Researcher: The target is the oxygen-regulated invasion protein OrgA from Burkholderia: MNPLALMRVMYGPLGYAHPDHRTIAGVDLARMPADVANQWLIDHHRLDTAIDFDWRDAPRAAPCVDHWARLPRIAYLIGVQRLRAALVERGRYVRLDASSQRFLCMPLAAVPKAACAGMPDDDAIVAAGTACLTAALHDAPRALRQRLPLLFPRAHAARLASGLDGAHDDARAAWSSSLFSFAVNHALLEPAPVS

The starting minibinder is: SDDDVRFAISLYRKFKAEGDEKTLRANLKHVLEAPGSFDLSPEIQEISMTSTKEEISEFVDSLTEEEVDEIFEDMERRFEEAHA

This is the structural model for those sequences.
């Protein structure tokens, strides 16, 4: 685990918070000096700032911290693989971006499959991927569990926050360290997004 | 990187102004656990480069508040001189 990555996750939420969470009382905090915006986010979301917890006993948390700002893209790629059968069956895969289509085609073993009752749209894909993140972080320190929902749009953030509070055996079944690693490596090879 | 150093300095100023000594010490431990990432005095740099996480924790816990401040202030001065 990179200690500088942990400091940025803990004290720099401006650097990764989804716009839904950094526009507070009509003010886009991204327009303010970073130190002021970060403190405002910490105060508004009542984020724990103490790092006196021994998170070394949470081995799944360390790779999440190392790739924190990319977790939304990583979750999307995980969801693509978890819903692979539905995406192929329903022909929805043709609407995925080219990089996601390439990841779908990777022959990965032992992927925890996700059920999909309806059309596997982007919301279903994100939900399937974030279930993996909930499984990774349900037993993480409260400070990390508070911060994970801030990465995602409001609708997904609410579901994540609920799942992290009520972590159960079903959440653990969604975790795959190999799938997570493949998604990370794929995301790191993608072209950097234009601003 | 320079952005990492600027961020660490901003955190020092923030938590010093708040009087949050516990968080300052925790941040110093993380700074020292990233060997070669910060421009530190030769003595402190050697501790960062050669010590385990447990040894760094014990070292930082043995420091007075003034000694913690001196390490951060020295780091800030070295960074500013490098960019003068």
């Amino acid at each position: 685990m990179n200690p500088l990555a942990l400091m940025r996750v803990m004290y720099g939420p401006l650097g990764y918070a989804h716009p839904d969470h950094r526009t507070i009382a009509g003010v886009d905090l991204a327009r303010m000096p970073a130190d002021v915006a970060n403190q405002w986010l910490i105060d508004h979301h009542r984020l724990d700032t103490a790092i006196d917890f021994d998170w070394r006993d949470a081995p799944r948390a360390a790779p999440c911290v190392d790739h924190w700002a990319r977790l939304p893209r990583i979750a999307y790629l995980i969801g693509v693989q978890r819903l692979r059968a539905a995406l192929v069956e329903r022909g929805r895969y043709v609407r995925l971006d080219a990089s996601s289509q390439r990841f779908l085609c990777m022959p990965l073993a032992a992927v925890p499959k996700a059920a999909c009752a309806g059309m596997p749209d982007d919301d279903a894909i994100v939900a399937a991927g974030t279930a993996c993140l909930t499984a990774a972080l349900h037993d993480a320190p409260r400070a990390l569990r508070q911060r994970l929902p801030l990465l995602f749009p409001r609708a997904h953030a609410a579901r994540l926050a609920s799942g992290l509070d009520g972590a159960h055996d079903d959440a653990r079944a969604a975790w795959s360290s190999s799938l997570f690693s493949f998604a990370v490596n794929h995301a790191l090879l993608e072209p950097a997004p234009v601003s | 990187s320079d952005d990492d150093v600027r961020f660490a300095i901003s955190l020092y100023r923030k938590f010093k102004a708040e009087g949050d000594e516990k968080t300052l010490r925790a941040n110093l431990k993380h700074v020292l656990e990233a060997p070669g990432s910060f421009d530190l005095s030769p003595e402190i740099q050697e501790i960062s480069m050669t010590s385990t996480k447990e040894e760094i924790s014990e070292f930082v816990d043995s420091l007075t508040e003034e000694e913690v401040d001196e390490i951060f202030e020295d780091m800030e001065r070295r960074f500013e001189e490098a960019h003068a």

Modeller: All structures and binding effects discussed here are predicted, not measured.

Researcher: Round 1 is F7W/K14N, in the binder's first helix. F7 lies against target M7, R8, Y11 and G12, and K14 hydrogen-bonds to target Q39. Is the binder predicted to hold on more firmly?

Modeller: No, far less firmly, so the start remains the baseline. No reliable bound arrangement emerges. The larger ring or loss of the lysine's hydrogen bond could be responsible.

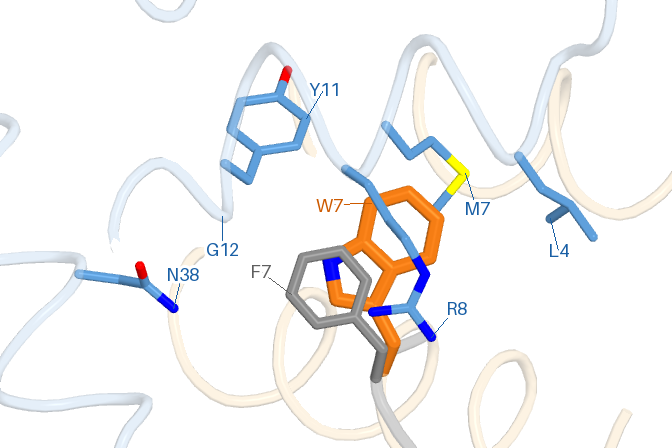
F7W is laid onto the starting pose, with the old side chain gray, the new one orange and target residues, including M7, R8 and Y11, blue. These views use one predicted model apiece and draw its polar contacts as dashes; the text counts only contacts that most of the models share.

Researcher: Round 2 is E33A/K53F. Binder E33, in helix 2, grazes target P3, and K53, in helix 4, grazes target R56. Is that favourable or unfavourable for binding?

Modeller: Strongly favourable in the prediction, and it becomes the baseline. A33 rests against target P3 and binder V31 gains target M7, though the new phenylalanine finds no lasting partner. Closer nonpolar contact may help, as may removing a positive charge near R56, but neither change can take sole credit.

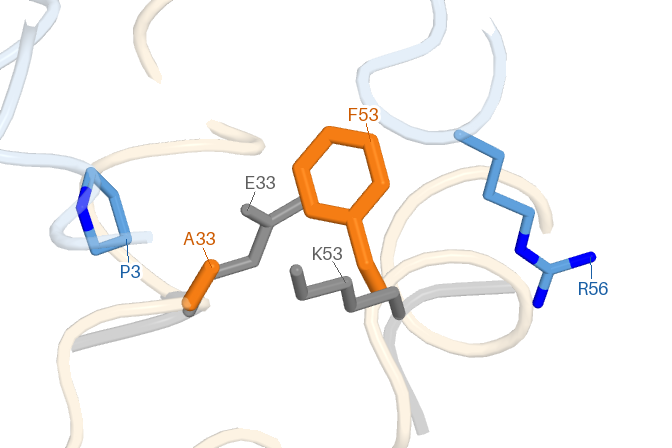
E33A/K53F is shown with target P3 and R56.

Researcher: Round 3 is F7E/A26L. Binder F7 covers target M7, R8, Y11 and G12, while A26, in helix 2, just reaches target I51. Does this make a better binder?

Modeller: No, a much worse one is predicted, and the baseline stays. The complex cannot be placed with confidence. Putting a carboxylate where a ring was packed is probably costly, though the leucine may also contribute.

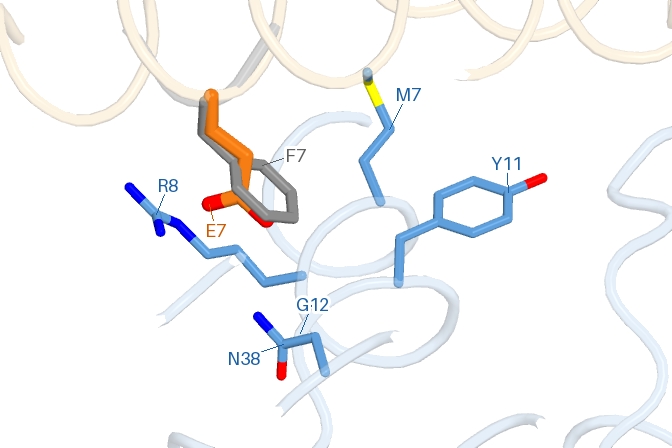
F7E is overlaid on the baseline pose beside target M7, R8 and Y11.

Researcher: Round 4 is F7Y/H30A. Binder F7 occupies that same patch, and H30, in helix 2, contacts target P3, L6, M7 and I51. Would the binder grip more firmly?

Modeller: Yes, the modelled grip is firmer, making this the baseline. Y7 touches target R8 and hydrogen-bonds to the backbone of M7, Y11 and G12, while A30 meets target P3 and L4. The binder shifts: its A26 and K29 reach target F53, and its own F53 reaches target P3, while D4 leaves target L4 and V31 leaves target M7. The smaller residue at 30 may permit this reseating.

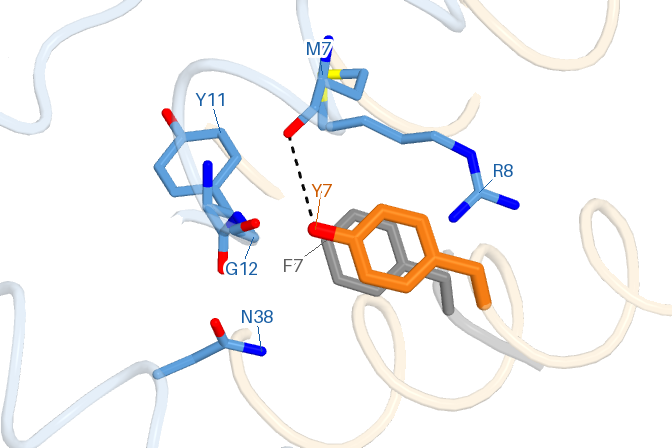
F7Y is shown with target M7, R8, Y11 and G12.

Researcher: Round 5 is F38V, in a binder loop where the phenylalanine leans on target L4. Favourable or unfavourable?

Modeller: Strongly unfavourable for predicted binding, so the baseline holds. V38 keeps no regular contact, although binder D4 regains target L4 and Y7 settles against target M7. Valine is probably too short to replace the ring.

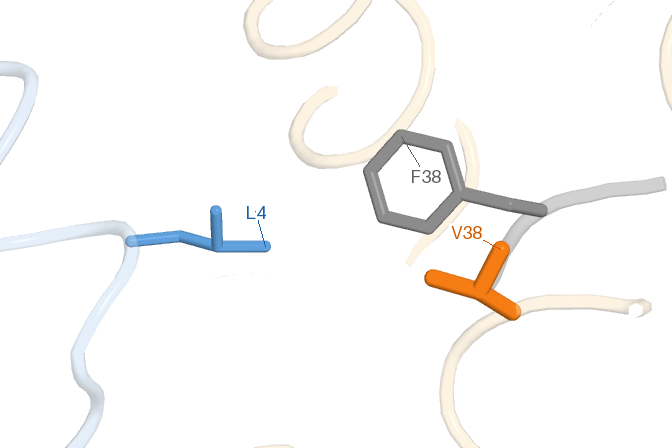
F38V is shown beside target L4.

Researcher: Round 6 is Y7W. The binder's tyrosine touches target R8 and bonds to the backbone of M7, Y11 and G12. Is the result a better binder?

Modeller: Yes, it is predicted to be better, and it becomes the baseline. W7 lies against target R8, Y11 and G12 without those hydrogen bonds. A broad aromatic surface seems to serve this patch better than the tyrosine's hydroxyl does. The loss in round 1 may therefore reflect K14N or the different surrounding sequence.

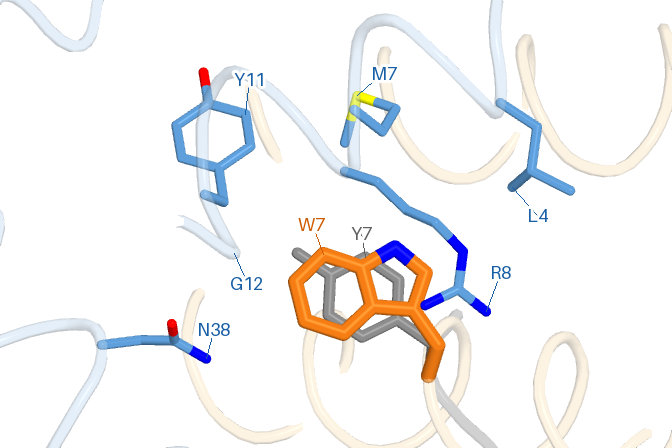
Y7W is shown among target M7, R8, Y11 and G12.

Researcher: Round 7 is A33E/F38I. Binder A33 rests on target P3, and F38 on target L4. Would this version hold on more firmly?

Modeller: No, far less firmly by prediction, and the baseline stands. E33 keeps P3 and adds a salt bridge to target R56, and binder W7 and A30 gain target M7. However, I38 loses steady contact, binder K29 leaves target F53, and binder F53 leaves target P3 and F53. Isoleucine may share valine's shortcoming at 38, but the glutamate could also hurt.

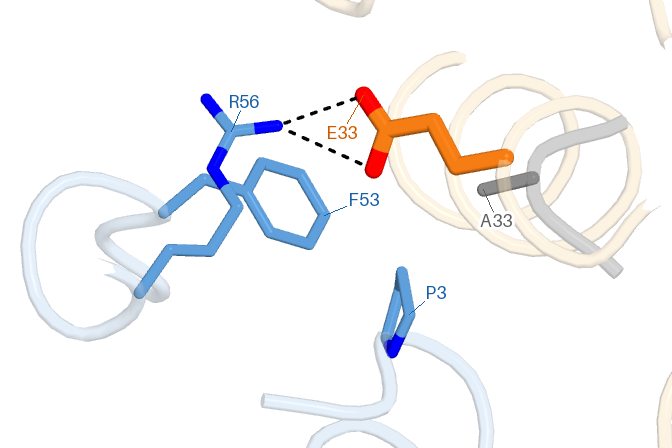
A33E is shown with target P3, F53 and R56.

Researcher: Round 8 is D4L, in helix 1. Binder D4 touches target L4 in this baseline and forms a salt bridge with target R8. Is the change favourable or unfavourable?

Modeller: Heavily unfavourable as computed, leaving the baseline in place. No dependable pose results. Leucine cannot pair with arginine's charge, which suggests the salt bridge matters more than extra hydrophobic surface here.

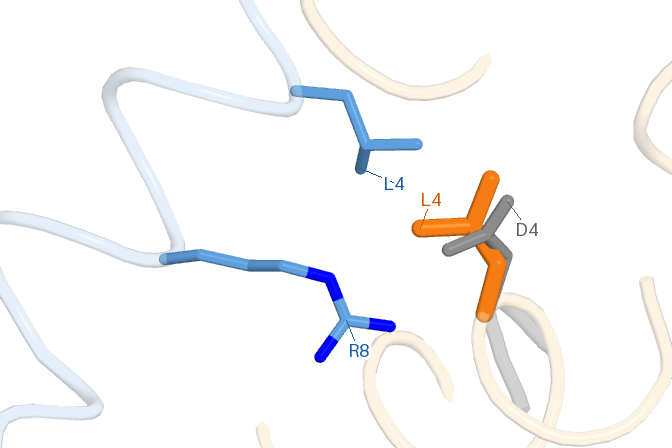
D4L is overlaid on the baseline pose near target L4 and R8.

Researcher: Round 9 is D4L/F53D. Binder D4 contacts target L4 and R8, while binder F53 lies against target P3, F53 and R56. Does the pair improve the binder?

Modeller: No, it is predicted to be far worse, with no trustworthy pose, and the baseline stays. D4L is damaging enough alone, so this says little about aspartate at 53.

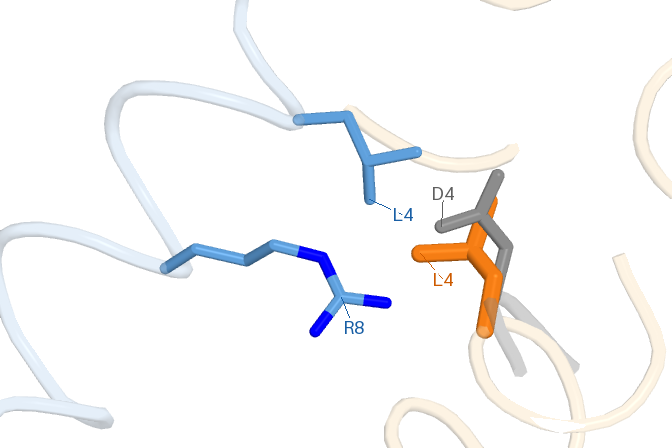
D4L from this pair is laid onto the baseline pose beside target L4 and R8.

Researcher: Round 10 is S1G/W7F. S1, at the binder's tip, has no regular partner, and W7 covers target R8, Y11 and G12. Would the hold be firmer?

Modeller: No, the expected hold is about the same, so the baseline is kept. G1 stays free, while F7 covers the same patch plus target M7. Either ring seems adequate. Since phenylalanine does this well, round 4's gain may owe more to H30A than to F7Y.

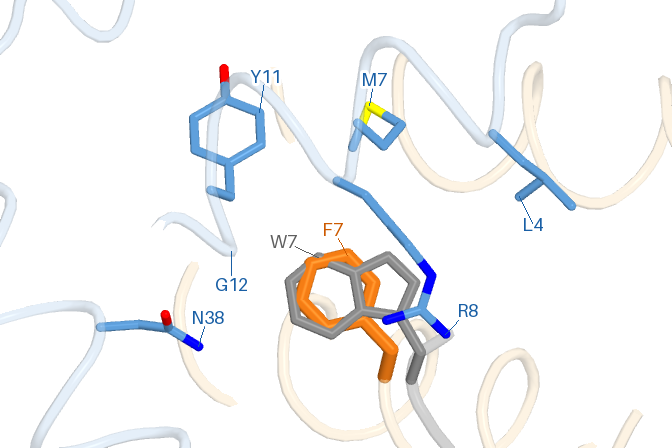
W7F is shown with target M7, R8, Y11 and G12.

Researcher: Round 11 is D4S/L11Y, both in helix 1. Binder D4 touches target L4 and pairs with R8, and L11 sits against target Y11. Favourable or unfavourable?

Modeller: Very unfavourable in the model, and the baseline is unchanged. The binder's placement is uncertain. Serine gives up the negative charge and tyrosine may crowd target Y11, but their effects cannot be separated.

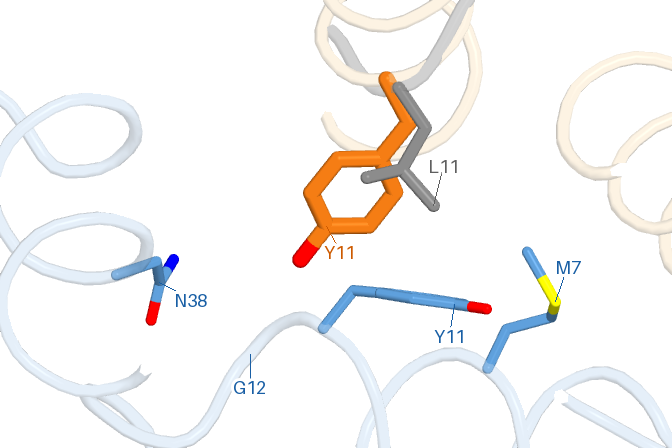
L11Y is overlaid on the baseline pose near target M7, Y11, G12 and N38.

Researcher: Round 12 is F38Y/F53I. Binder F38 contacts target L4, and binder F53 contacts target P3, F53 and R56. Does this give a better binder?

Modeller: No, a far worse one by prediction, so the baseline remains. There is no reliable pose to explain why. A hydroxyl could be awkward beside target L4, or branched isoleucine could be a poor substitute for a flat ring.

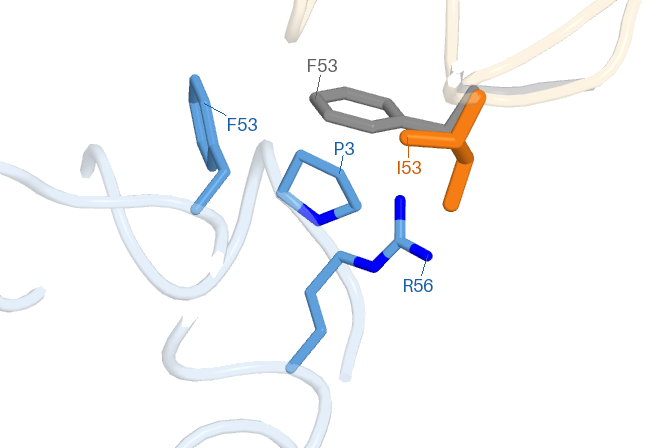
F53I is laid onto the baseline pose beside target P3, F53 and R56.

Researcher: Round 13 is L11F/F53E. Binder L11 meets target Y11, and binder F53 rests on target P3, F53 and R56. Would the binder attach more firmly?

Modeller: No, it is expected to attach far less firmly, and the baseline stays. No convincing complex forms. Glutamate could in principle pair with R56, but probably suits the neighbouring proline and phenylalanine poorly. Added bulk at 11 is another possible cause.

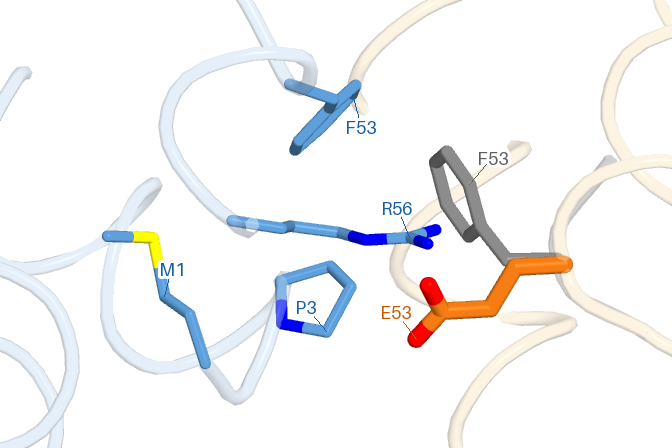
F53E is overlaid on the baseline pose with target M1, P3, F53 and R56.

Researcher: Round 14 is R6E. Binder R6, in helix 1, makes no sustained target contact. Is reversing its charge favourable or unfavourable?

Modeller: Neither; it looks neutral in the prediction, and the baseline is retained. E6 has no regular partner either, which probably explains why its charge matters so little.

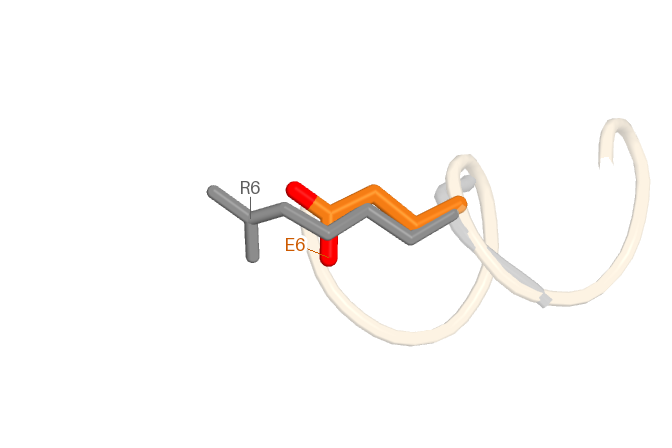
R6E is shown with no target residue close enough to draw.

Researcher: Round 15 is W7F/E21M. Binder W7 lies on target R8, Y11 and G12, while E21, in helix 2, has no lasting contact. Does this make the binder better?

Modeller: No, predicted binding is about the same, so the baseline holds. F7 again adds target M7 to that patch, and M21 stays unengaged. This supports the two rings being roughly interchangeable in this setting.

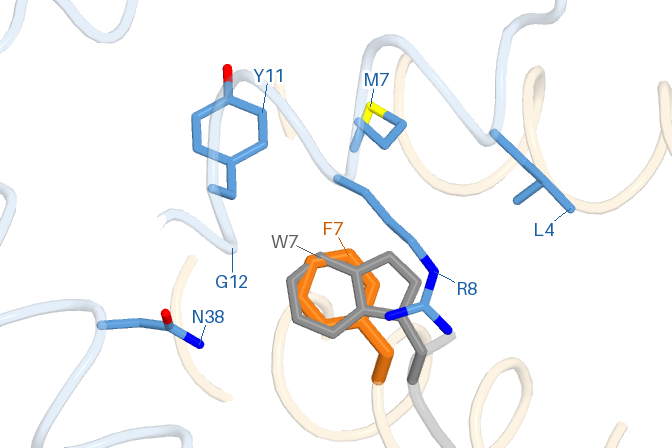
W7F is shown beside target M7, R8, Y11 and G12.

Researcher: Round 16 is T23V, in helix 2, where the binder's threonine touches target Y11. Would valine give a firmer hold?

Modeller: No, the computed hold is about as firm as before, and the baseline stays. V23 also touches target Y11. The two side chains have similar shapes, so the hydroxyl appears dispensable.

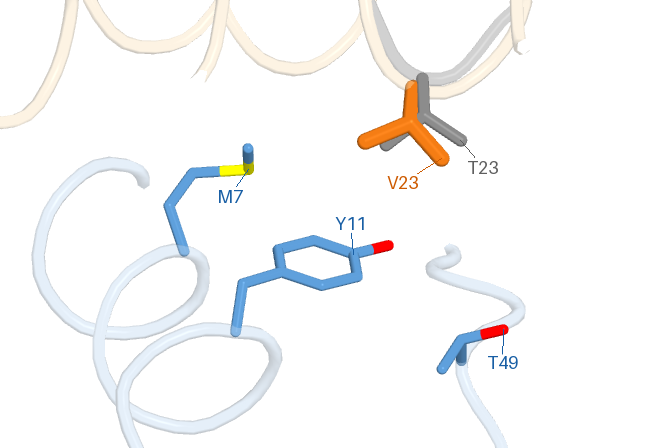
T23V is shown with target M7, Y11 and T49.

Researcher: Round 17 is D4E/N27S. Binder D4 touches target L4 and pairs with R8, while N27, in helix 2, lies against target M7. Favourable or unfavourable?

Modeller: Sharply unfavourable as modelled, with no secure pose, so the baseline stands. Glutamate keeps the charge, but its extra length may misplace it. Alternatively, serine may be too small to maintain the contact with M7.

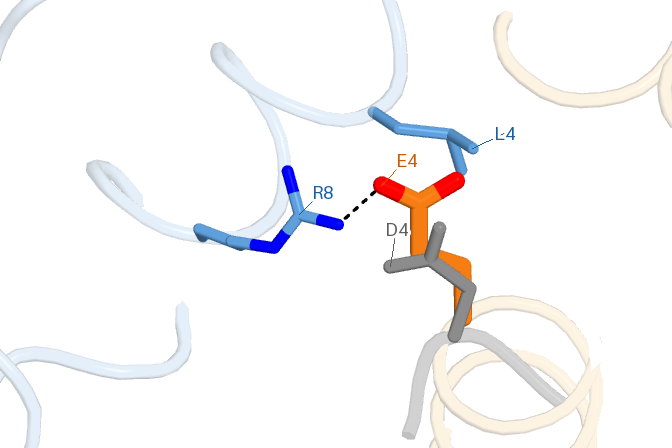
D4E is shown with target L4 and R8.

Researcher: Round 18 is K14M/F53E. Binder K14 hydrogen-bonds to target Q39, and binder F53 contacts target P3, F53 and R56. Is this a better binder?

Modeller: No, a much worse one is predicted, and the baseline is kept. Its bound position is unresolved. Methionine cannot donate lysine's hydrogen bond, and glutamate removes the ring at 53, so either or both could be responsible.

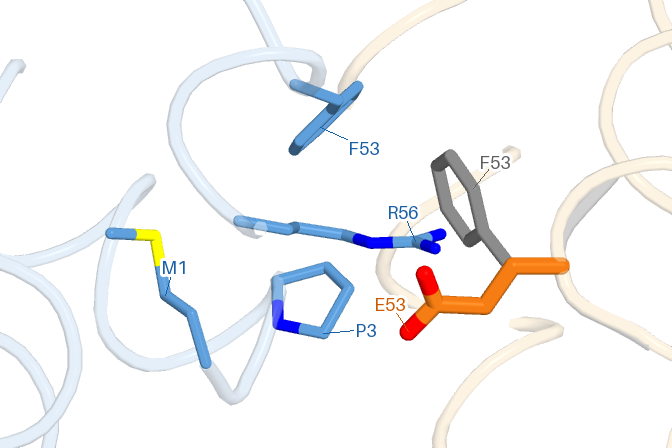
F53E from this pair is laid onto the baseline pose near target M1, P3, F53 and R56.

Researcher: Which design comes out best overall?

Modeller: The round 6 design, which carries F7W/H30A/E33A/K53F relative to the start. Its predicted binding is far better, and its interface is modelled with confidence. Its sequence is: SDDDVRWAISLYRKFKAEGDEKTLRANLKAVLAAPGSFDLSPEIQEISMTSTFEEISEFVDSLTEEEVDEIFEDMERRFEEAHA

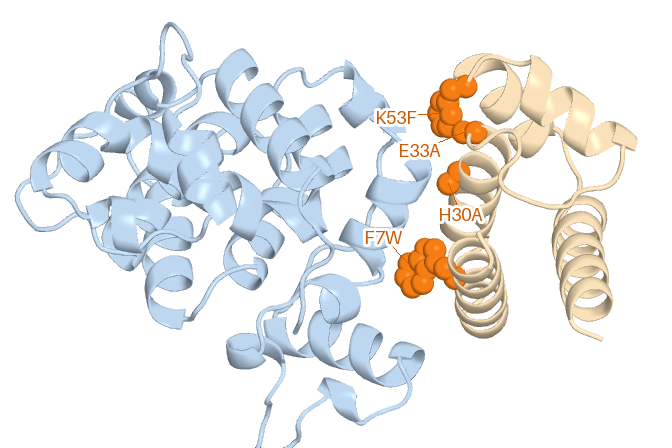
The whole final complex shows the target in pale blue and the binder in pale orange, with side chains that differ from the start as orange spheres.

Researcher: What does this target want from a binder?

Modeller: The predictions favour aromatic packing supported by specific polar contacts. Binder position 7 does best with tryptophan or phenylalanine against target R8, Y11 and G12. Single changes also support aspartate at 4, paired with target R8, and phenylalanine at 38, against target L4.

Evidence from paired changes favours small alanines at 30 and 33 beside target P3, and phenylalanine at 53 against target P3, F53 and R56. It also argues, less directly, for keeping binder L11 on target Y11, K14 on target Q39 and N27 on target M7. Binder F15 and T23 add contact with target Y11, A26 and K29 meet target F53, and E54 forms a salt bridge with target R56. Of these, only position 23 is varied alone, and it accepts valine.

The predictions advise against leucine at 4 and valine at 38. Glutamate at 7, aromatic rings at 11, isoleucine or tyrosine at 38, and acids or isoleucine at 53 also appear only in much poorer designs, though always alongside another change. The changes at 1, 6 and 21, which lack regular target contact, offer no predicted gain.